Q: A phenylalanine sits on a strand of this target, in a site otherwise rich in glutamates and aspartates. The target is a DUF866-domain-containing protein from saccharomyceta, and the binder is a nanobody.

The target sequence is: MPLALALSAELTGVTDLQPVDSPDSPYIYSFKLECTSCRETHPNFVDLTAYEMHDLSGSRGEANFVWRCRSCRRESSASFKAKPVPYTIEDSAKWKNVVEFEVRGLEFTEFKVEGPWTCKSEANGAIFEEVDLSQGEWFDYDEKAGEEVMITDVKWQIRRS

The starting nanobody is: QVQLVESGGGMVQPGGSLRLSCAASGFTFRYSAMAWVRRAPGKGPEWVSTISYSSKKIYYADSVKGRFTISRDNAKNTLYLQMNSLKPEDTALYYCARAPGGSARLGLRGLAYWGQGTQVTVSS

Backbone model:
């Protein structure tokens, strides 16, 4: 089943908002999940990265995340379908799918944003690193443009794609 | 719950030094920018310094530049302010705060979570 993590945010003076995600510094996605067979929930957030692979039972390949429901004992999985899609100034205040998953036997029910994002100045392309979205907003100053920049009203949604 | 607990204040003579500490909990400290703010008697808050979470970006108010040094230990979830060459005008209640970003031009903007503060008194 294809699922997406969707983002809505107001961008002022910045564009190209995306997670810091590379083999040397993988972004860690944190989700709550539910088993689709028995509706059992995992008690804690689980962590996924695009650069880790785990074996499925019976030599049936691999996935980024593998989980066995403690209640019904079924094996479930999730995999990233593509690289994260940047959220741009043209997307501002609109919902956009920024990460897509193929899931089997589970659904994600809640996302917790942690860890670094990047964006760049709309006016001049200067890079802003260490963007922390966990407070629902972020502010900085664009020295070349002489203006304040911001990301506000940060919202997350998990939806079918 | 976000908790910020400042310590290390006290009384010193002009020219003296103090080191303030801020113990943080209830949020992911290693990904948060942090700031020091002070409130002198009878005055509103004044931004002192900001540090990004990797310590690559550090900013100071002009009034403390060259005398104060902000630092952090992400393994201990602790923010520091080393204060040297203290002056009577540095007398204030000093707070640490969680910052949304790192620019000096933002000052107090977006500082939503503050501790209870630690008193610094500089007098002869």
């Amino acid at each position: 089943m294809p699922l997406a993590l969707a983002l809505s945010a107001e961008l002022t003076g910045v564009t190209d908002l995306q997670p810091v995600d590379s083999p040397d510094s993988p972004y860690i996605y944190s989700f709550k999940l539910e088993c689709t067979s028995c509706r059992e929930t995992h008690p804690n957030f689980v962590d996924l990265t695009a650069y880790e692979m785990h074996d499925l039972s019976g030599s049936r390949g691999e996935a980024n995340f593998v989980w066995r429901c403690r209640s019904c004992r079924r094996e479930s999985s999730a995999s990233f379908k593509a690289k994260p899609v940047p959220y741009t100034i043209e997307d501002s205040a609109k919902w956009k799918n920024v990460v897509e998953f193929e899931v089997r036997g589970l659904e994600f029910t809640e996302f917790k944003v942690e860890g670094p994002w990047t964006c760049k100045s709309e006016a001049n392309g200067a890079i802003f690193e260490e963007v922390d979205l966990s407070q629902g907003e972020w502010f900085d100053y664009d020295e070349k443009a002489g203006e304040e920049v911001m990301i506000t009203d940060v919202k997350w949604q998990i939806r079918r794609s | 719950q976000v908790q910020l607990v400042e310590s290390g204040g006290g009384m010193v003579q002009p020219g003296g030094s103090l080191r303030l500490s801020c113990a943080a909990s209830g949020f992911t400290f290693r990904y948060s920018a942090m700031a020091w703010v002070r409130r002198a008697p009878g005055k509103g808050p004044e931004w002192v310094s900001t540090i990004s979470y990797s310590s690559k970006k550090i900013y100071y108010a002009d009034s403390v530049k060259g005398r104060f040094t902000i630092s952090r230990d992400n393994a201990k979830n602790t923010l520091y302010l080393q204060m040297n060459s203290l002056k009577p005008e540095d007398t204030a209640l000093y707070y640490c705060a969680r910052a949304p970003g790192g620019s000096a031009r933002l000052g107090l903007r977006g500082l939503a979570y503050w501790g209870q503060g630690t008193q610094v008194t500089v007098s002869s």

How do the two meet?

A: The nanobody's CDR1 lies against target residues E114 to P116, and CDR2 meets P116 and E130. CDR3 covers the target loop from D132 to Q135 and the strands bearing E148 and that phenylalanine, F139. Numbering is sequential along each chain and follows no antibody scheme. All the structures and effects here are computed predictions, and none has been confirmed by experiment.

Q: Each step builds on the current lead, initially the starting nanobody. What does R98→E in CDR3 do?

A: R98 forms a salt bridge with target D132, hydrogen-bonds to S134 and rests against Q135. With glutamate, computed binding goes down sharply, and no reliable binding arrangement emerges. The likely reason is that a negative charge now faces D132, turning attraction into repulsion.

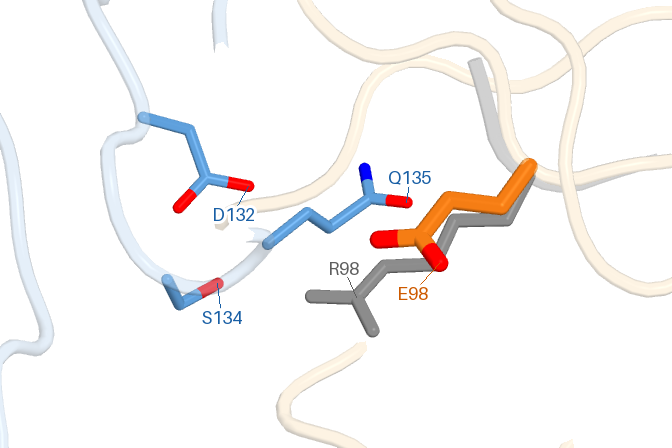
Binder R98→E is laid onto the earlier pose near target D132, S134 and Q135, with the old side chain gray, the new one orange and target residues blue. These views use one predicted model apiece and draw its polar contacts as dashes; only those that persist from model to model count as bonds in the text.

Q: And an uncharged residue there, with R98→T?

A: The same contacts with target D132, S134 and Q135 are at stake. This substitution is also predicted to impair binding severely, leaving the nanobody's placement uncertain. Repulsion alone therefore cannot explain both results, and the position probably needs arginine's reach, its positive charge or both.

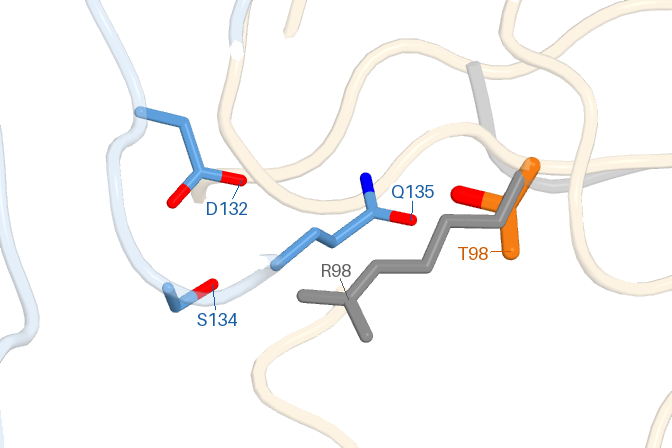
Binder R98→T is overlaid on the earlier pose beside target D132, S134 and Q135.

Q: What about S32→K in CDR1?

A: S32 only grazes target D132. The variant is predicted to bind more weakly. K32 gains a salt bridge to D132 and a hydrogen bond to S134, but binder R98 loses those very interactions, and binder S103 leaves target D140. The lysine seems to compete with the arginine, and new hydrogen bonds to target Q135 and W138 apparently do not compensate.

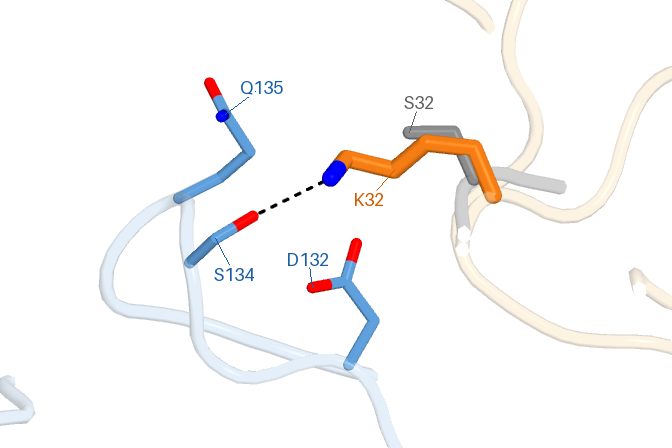
Binder S32→K is shown with target D132, S134 and Q135.

Q: How does S54→I in CDR2 fare?

A: S54 holds target E130 through both backbone and side-chain hydrogen bonding. Computed binding falls steeply, with no dependable model of the complex. Isoleucine has no hydroxyl and puts a branched hydrocarbon beside a carboxylate, so a small polar residue probably suits this spot better.

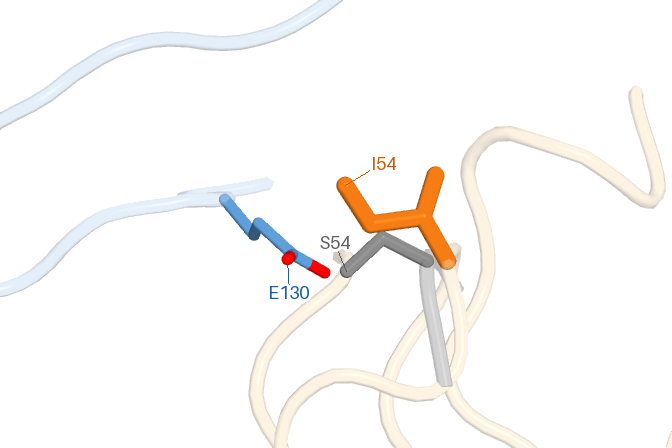
Binder S54→I is placed on the earlier pose next to target E130.

Q: What happens when T28→L in CDR1 comes with R109→N in CDR3?

A: T28 touches and hydrogen-bonds to target E114, while R109 lies against F139 and forms a salt bridge with E148. The pair is predicted to impair binding greatly, and the new contacts cannot be read reliably. Each substitution plausibly deprives a target glutamate of its partner, but their shares of the loss cannot be separated.

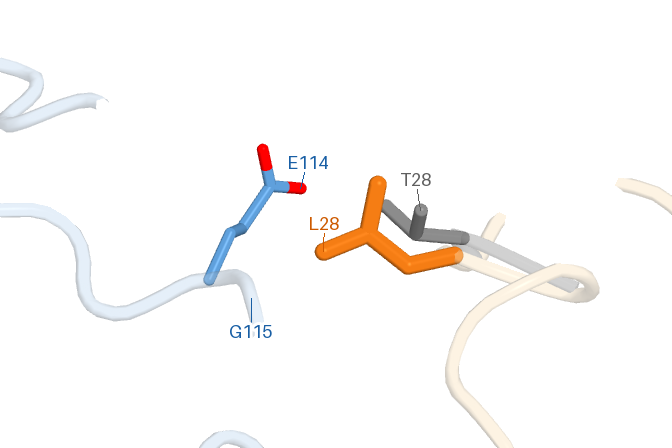
Binder T28→L is overlaid on the earlier pose near target E114 and G115.

Q: And A99→Y in CDR3?

A: A99 makes only glancing contact with target Q135. The tyrosine variant is predicted to bind far more weakly and has no convincing placement. The contacts do not explain this, though a large ring next to R98 might disturb the shape of CDR3.

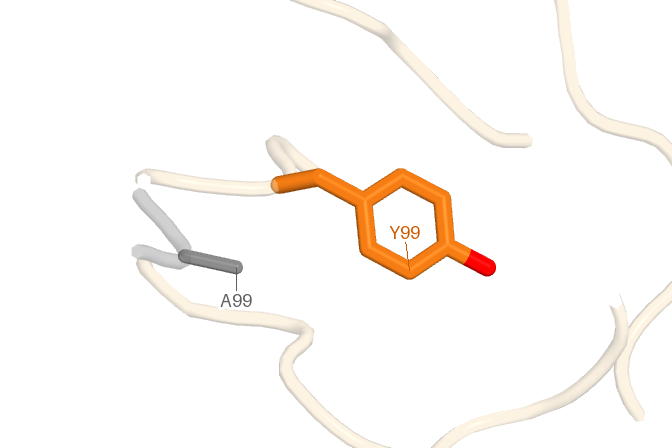
Binder A99→Y is shown with no target residue close enough to draw.

Q: What comes of Y31→W in CDR1 together with R98→G?

A: Y31 rests on target G115 and P116, and R98 engages D132, S134 and Q135. Computed binding goes down heavily, and the arrangement of the complex is unresolved. Losing R98 could be enough, given the earlier steps, so this says little about tryptophan itself.

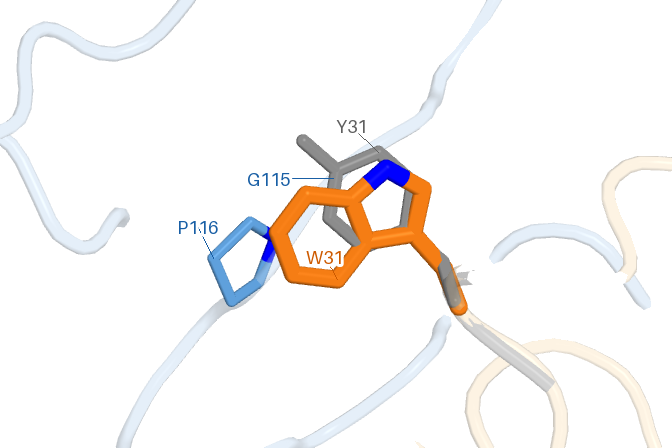
Binder Y31→W is laid onto the earlier pose with target G115 and P116.

Q: What does Y31→S do on its own?

A: It removes the ring that covers target G115 and P116. This is predicted to impair binding severely, and no trustworthy pose remains. Glycine and proline offer a surface that an aromatic ring can lie against, and serine is probably too small to cover it.

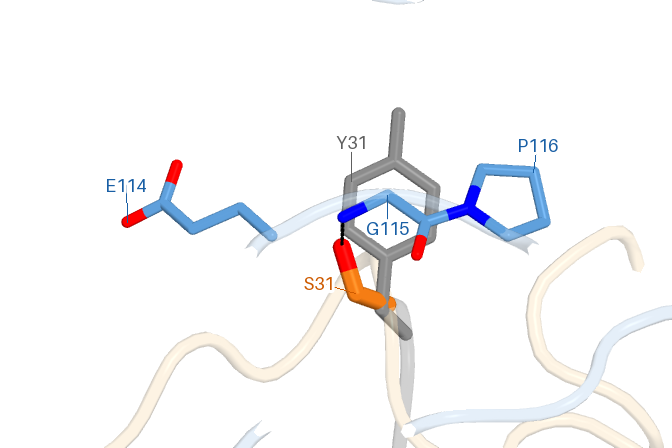
Binder Y31→S is shown beside target E114, G115 and P116.

Q: How about L106→R in CDR3?

A: L106 nestles against target F139, D140 and E148. With arginine, the nanobody is predicted to bind much more weakly and cannot be placed with confidence. The nearby acids might seem to invite a positive charge, but a long cation may fit poorly here or repel the binder's own R105 and R109.

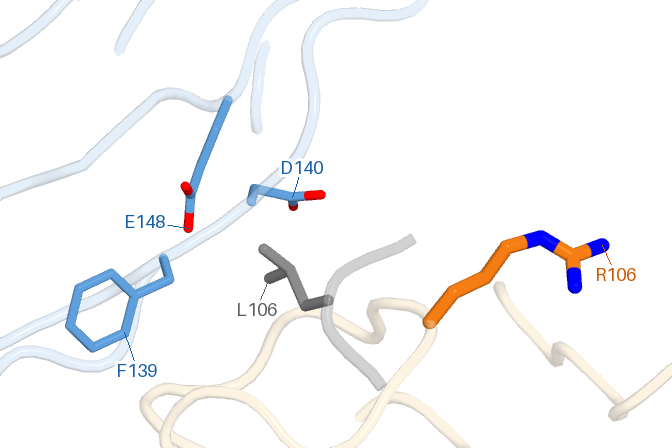
Binder L106→R is overlaid on the earlier pose near target F139, D140 and E148.

Q: And Y53→K in CDR2?

A: Y53 lies against target P116 and E130, with a backbone hydrogen bond to E130. Computed binding drops sharply, without a reliable structure to inspect. Lysine's charged tip may be a poor replacement for a ring that packs against proline. The starting nanobody is still the current lead.

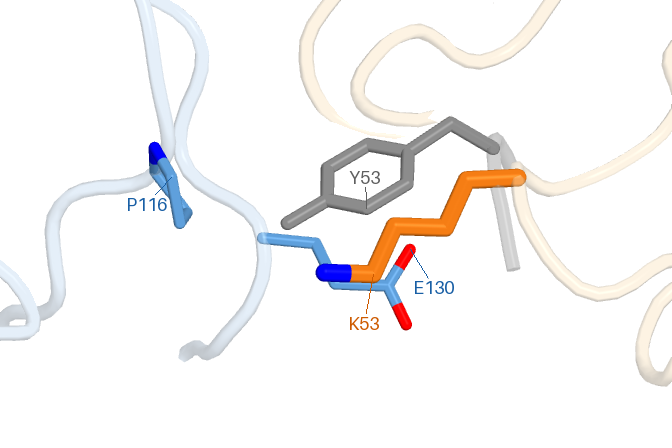
Binder Y53→K is shown with target P116 and E130.

Q: What about Y53→M combined with A112→S in CDR3?

A: Y53 has those contacts with target P116 and E130, while A112 has no consistent partner. The pair is predicted to improve binding, and both substitutions pass into the current lead. M53 keeps the packing and backbone hydrogen bond at E130, though not the P116 contact, and S112 adds a hydrogen bond to target Q135. The gain could come from the new hydroxyl, the flexible uncharged methionine or both.

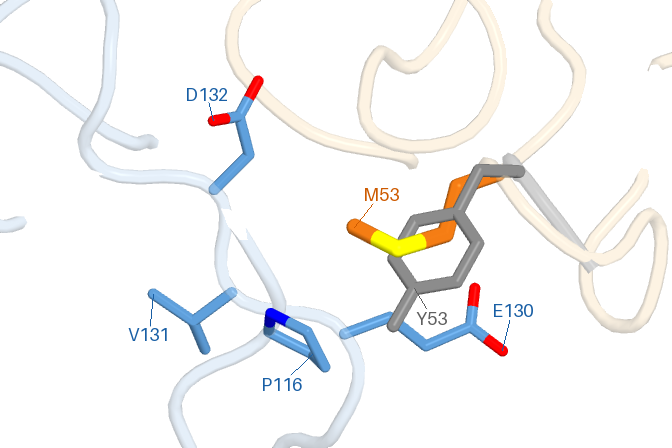
Binder Y53→M is shown with target P116, E130, V131 and D132.

Q: From there, what does K56→S in CDR2 do?

A: K56 just brushes target E129 and E130. Computed binding is essentially unchanged, so the current lead keeps its lysine. S56 does hydrogen-bond to E130, but binder M53 and S54 already engage that glutamate, so another partner may add little.

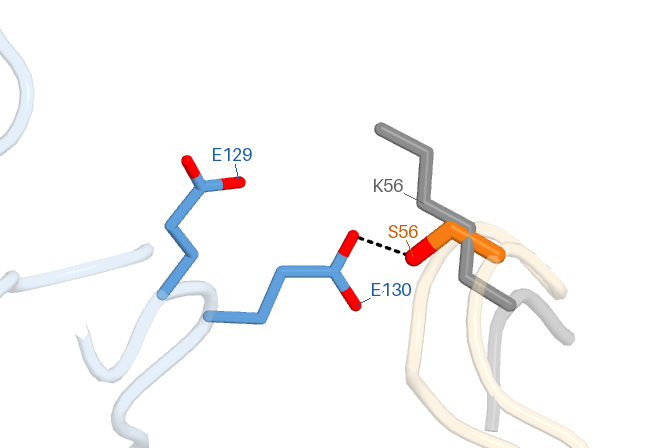
Binder K56→S is shown near target E129 and E130.

Q: And L106→G?

A: In the current lead, L106 touches target F139 and E148. The variant is predicted to bind about as tightly and is not carried forward. Glycine makes no lasting contact, and binder R105 loses its salt bridge to target E143. Leucine's packing thus seems dispensable, suggesting that the earlier penalty comes from what arginine adds, although the two steps start from different designs.

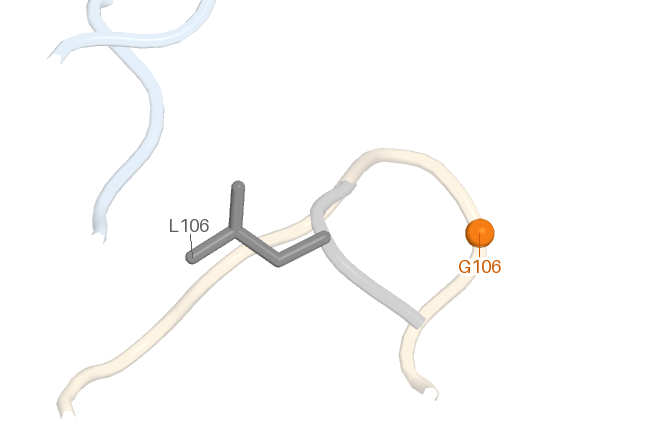
Binder L106→G is shown with the old binder laid onto the new pose and no target residue near enough to draw.

Q: What is the effect of P100→L in CDR3?

A: P100 sits against target F139. Computed binding goes up, and this variant becomes the current lead. L100 reaches target Q135 and E137 as well as F139. Binder A99 gains a backbone hydrogen bond to Q135, and binder M53 now touches target P116. Leucine probably covers more surface, and removing the proline ring may let the loop settle closer.

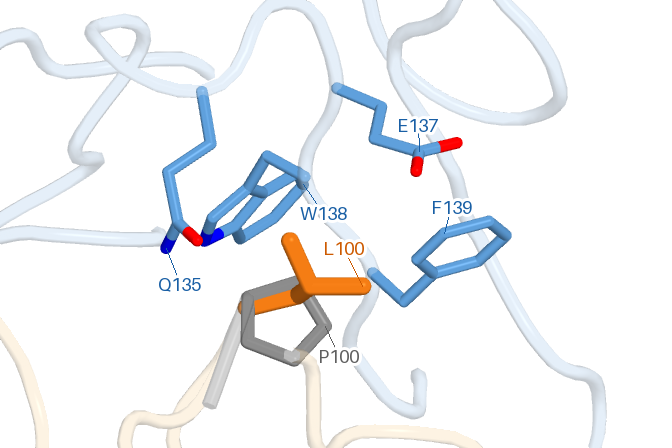
Binder P100→L is shown with target Q135, E137, W138 and F139.

Q: How does Y31→F fare?

A: Y31 now lies across target E114, G115 and P116. Computed binding stays about level, and tyrosine is retained. F31 touches the same residues. Together with the serine result, this suggests that the ring matters and its hydroxyl contributes little.

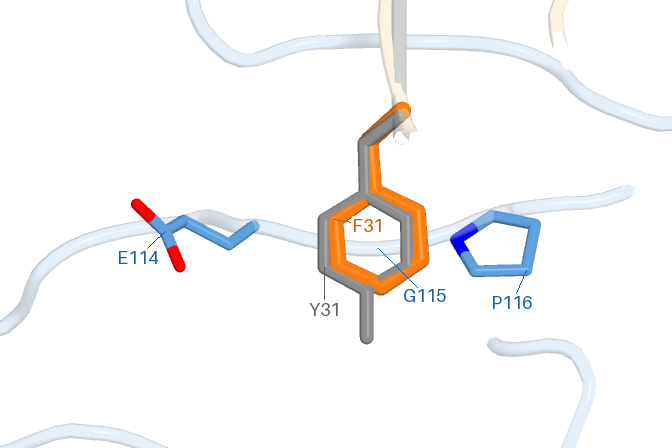
Binder Y31→F is shown against target E114, G115 and P116.

Q: And G110→I in CDR3?

A: G110 has no regular contact with the target. The variant is predicted to bind more tightly and becomes the current lead. I110 packs against target F139, and the backbones of binder L100 and target F139 now share a hydrogen bond. Isoleucine likely helps bury the aromatic ring and steadies CDR3 along that strand.

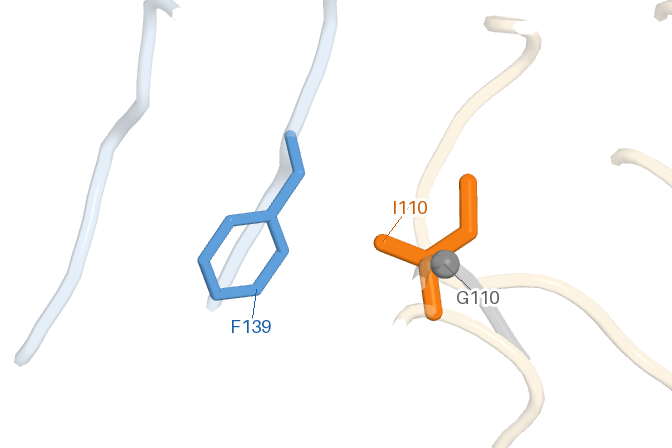
Binder G110→I is shown beside target F139.

Q: Which design comes out best overall?

A: The one carrying Y53→M, P100→L, G110→I and A112→S. It is predicted to bind far more tightly than the starting nanobody, and its interface is modelled with confidence.

Its sequence is: QVQLVESGGGMVQPGGSLRLSCAASGFTFRYSAMAWVRRAPGKGPEWVSTISMSSKKIYYADSVKGRFTISRDNAKNTLYLQMNSLKPEDTALYYCARALGGSARLGLRILSYWGQGTQVTVSS

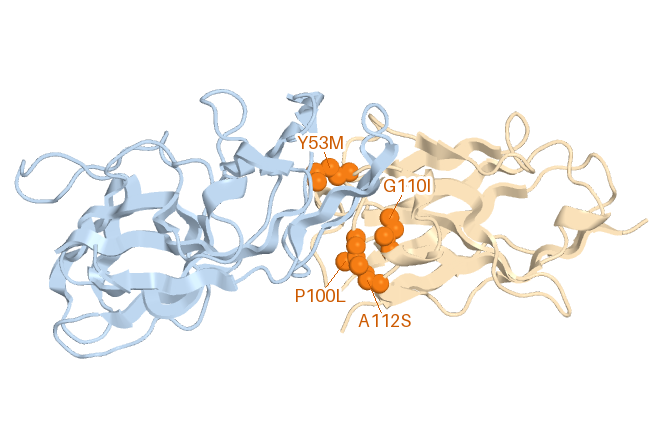
The whole final complex is shown with the target pale blue, the binder pale orange and the side chains that differ from the start as orange spheres.

Q: So what does this target want from a binder?

A: The predictions favor nonpolar packing around target F139, supplied by leucine at binder position 100 and isoleucine at 110. They also favor a tyrosine or phenylalanine ring at 31 over target G115 and P116, arginine at 98 by the D132 to Q135 loop, and a small hydrogen-bonding residue at 54 for target E130. Methionine at 53 and serine at 112 are favored as a pair, and keeping binder T28 and R109 opposite target E114 and E148 is likewise supported only jointly.

The predictions disfavor a bulky ring at 99 and added positive charge at 32, 53 or 106. Acidic as the site is, computed binding benefits most from keeping the established polar contacts and adding uncharged side chains that fit around them.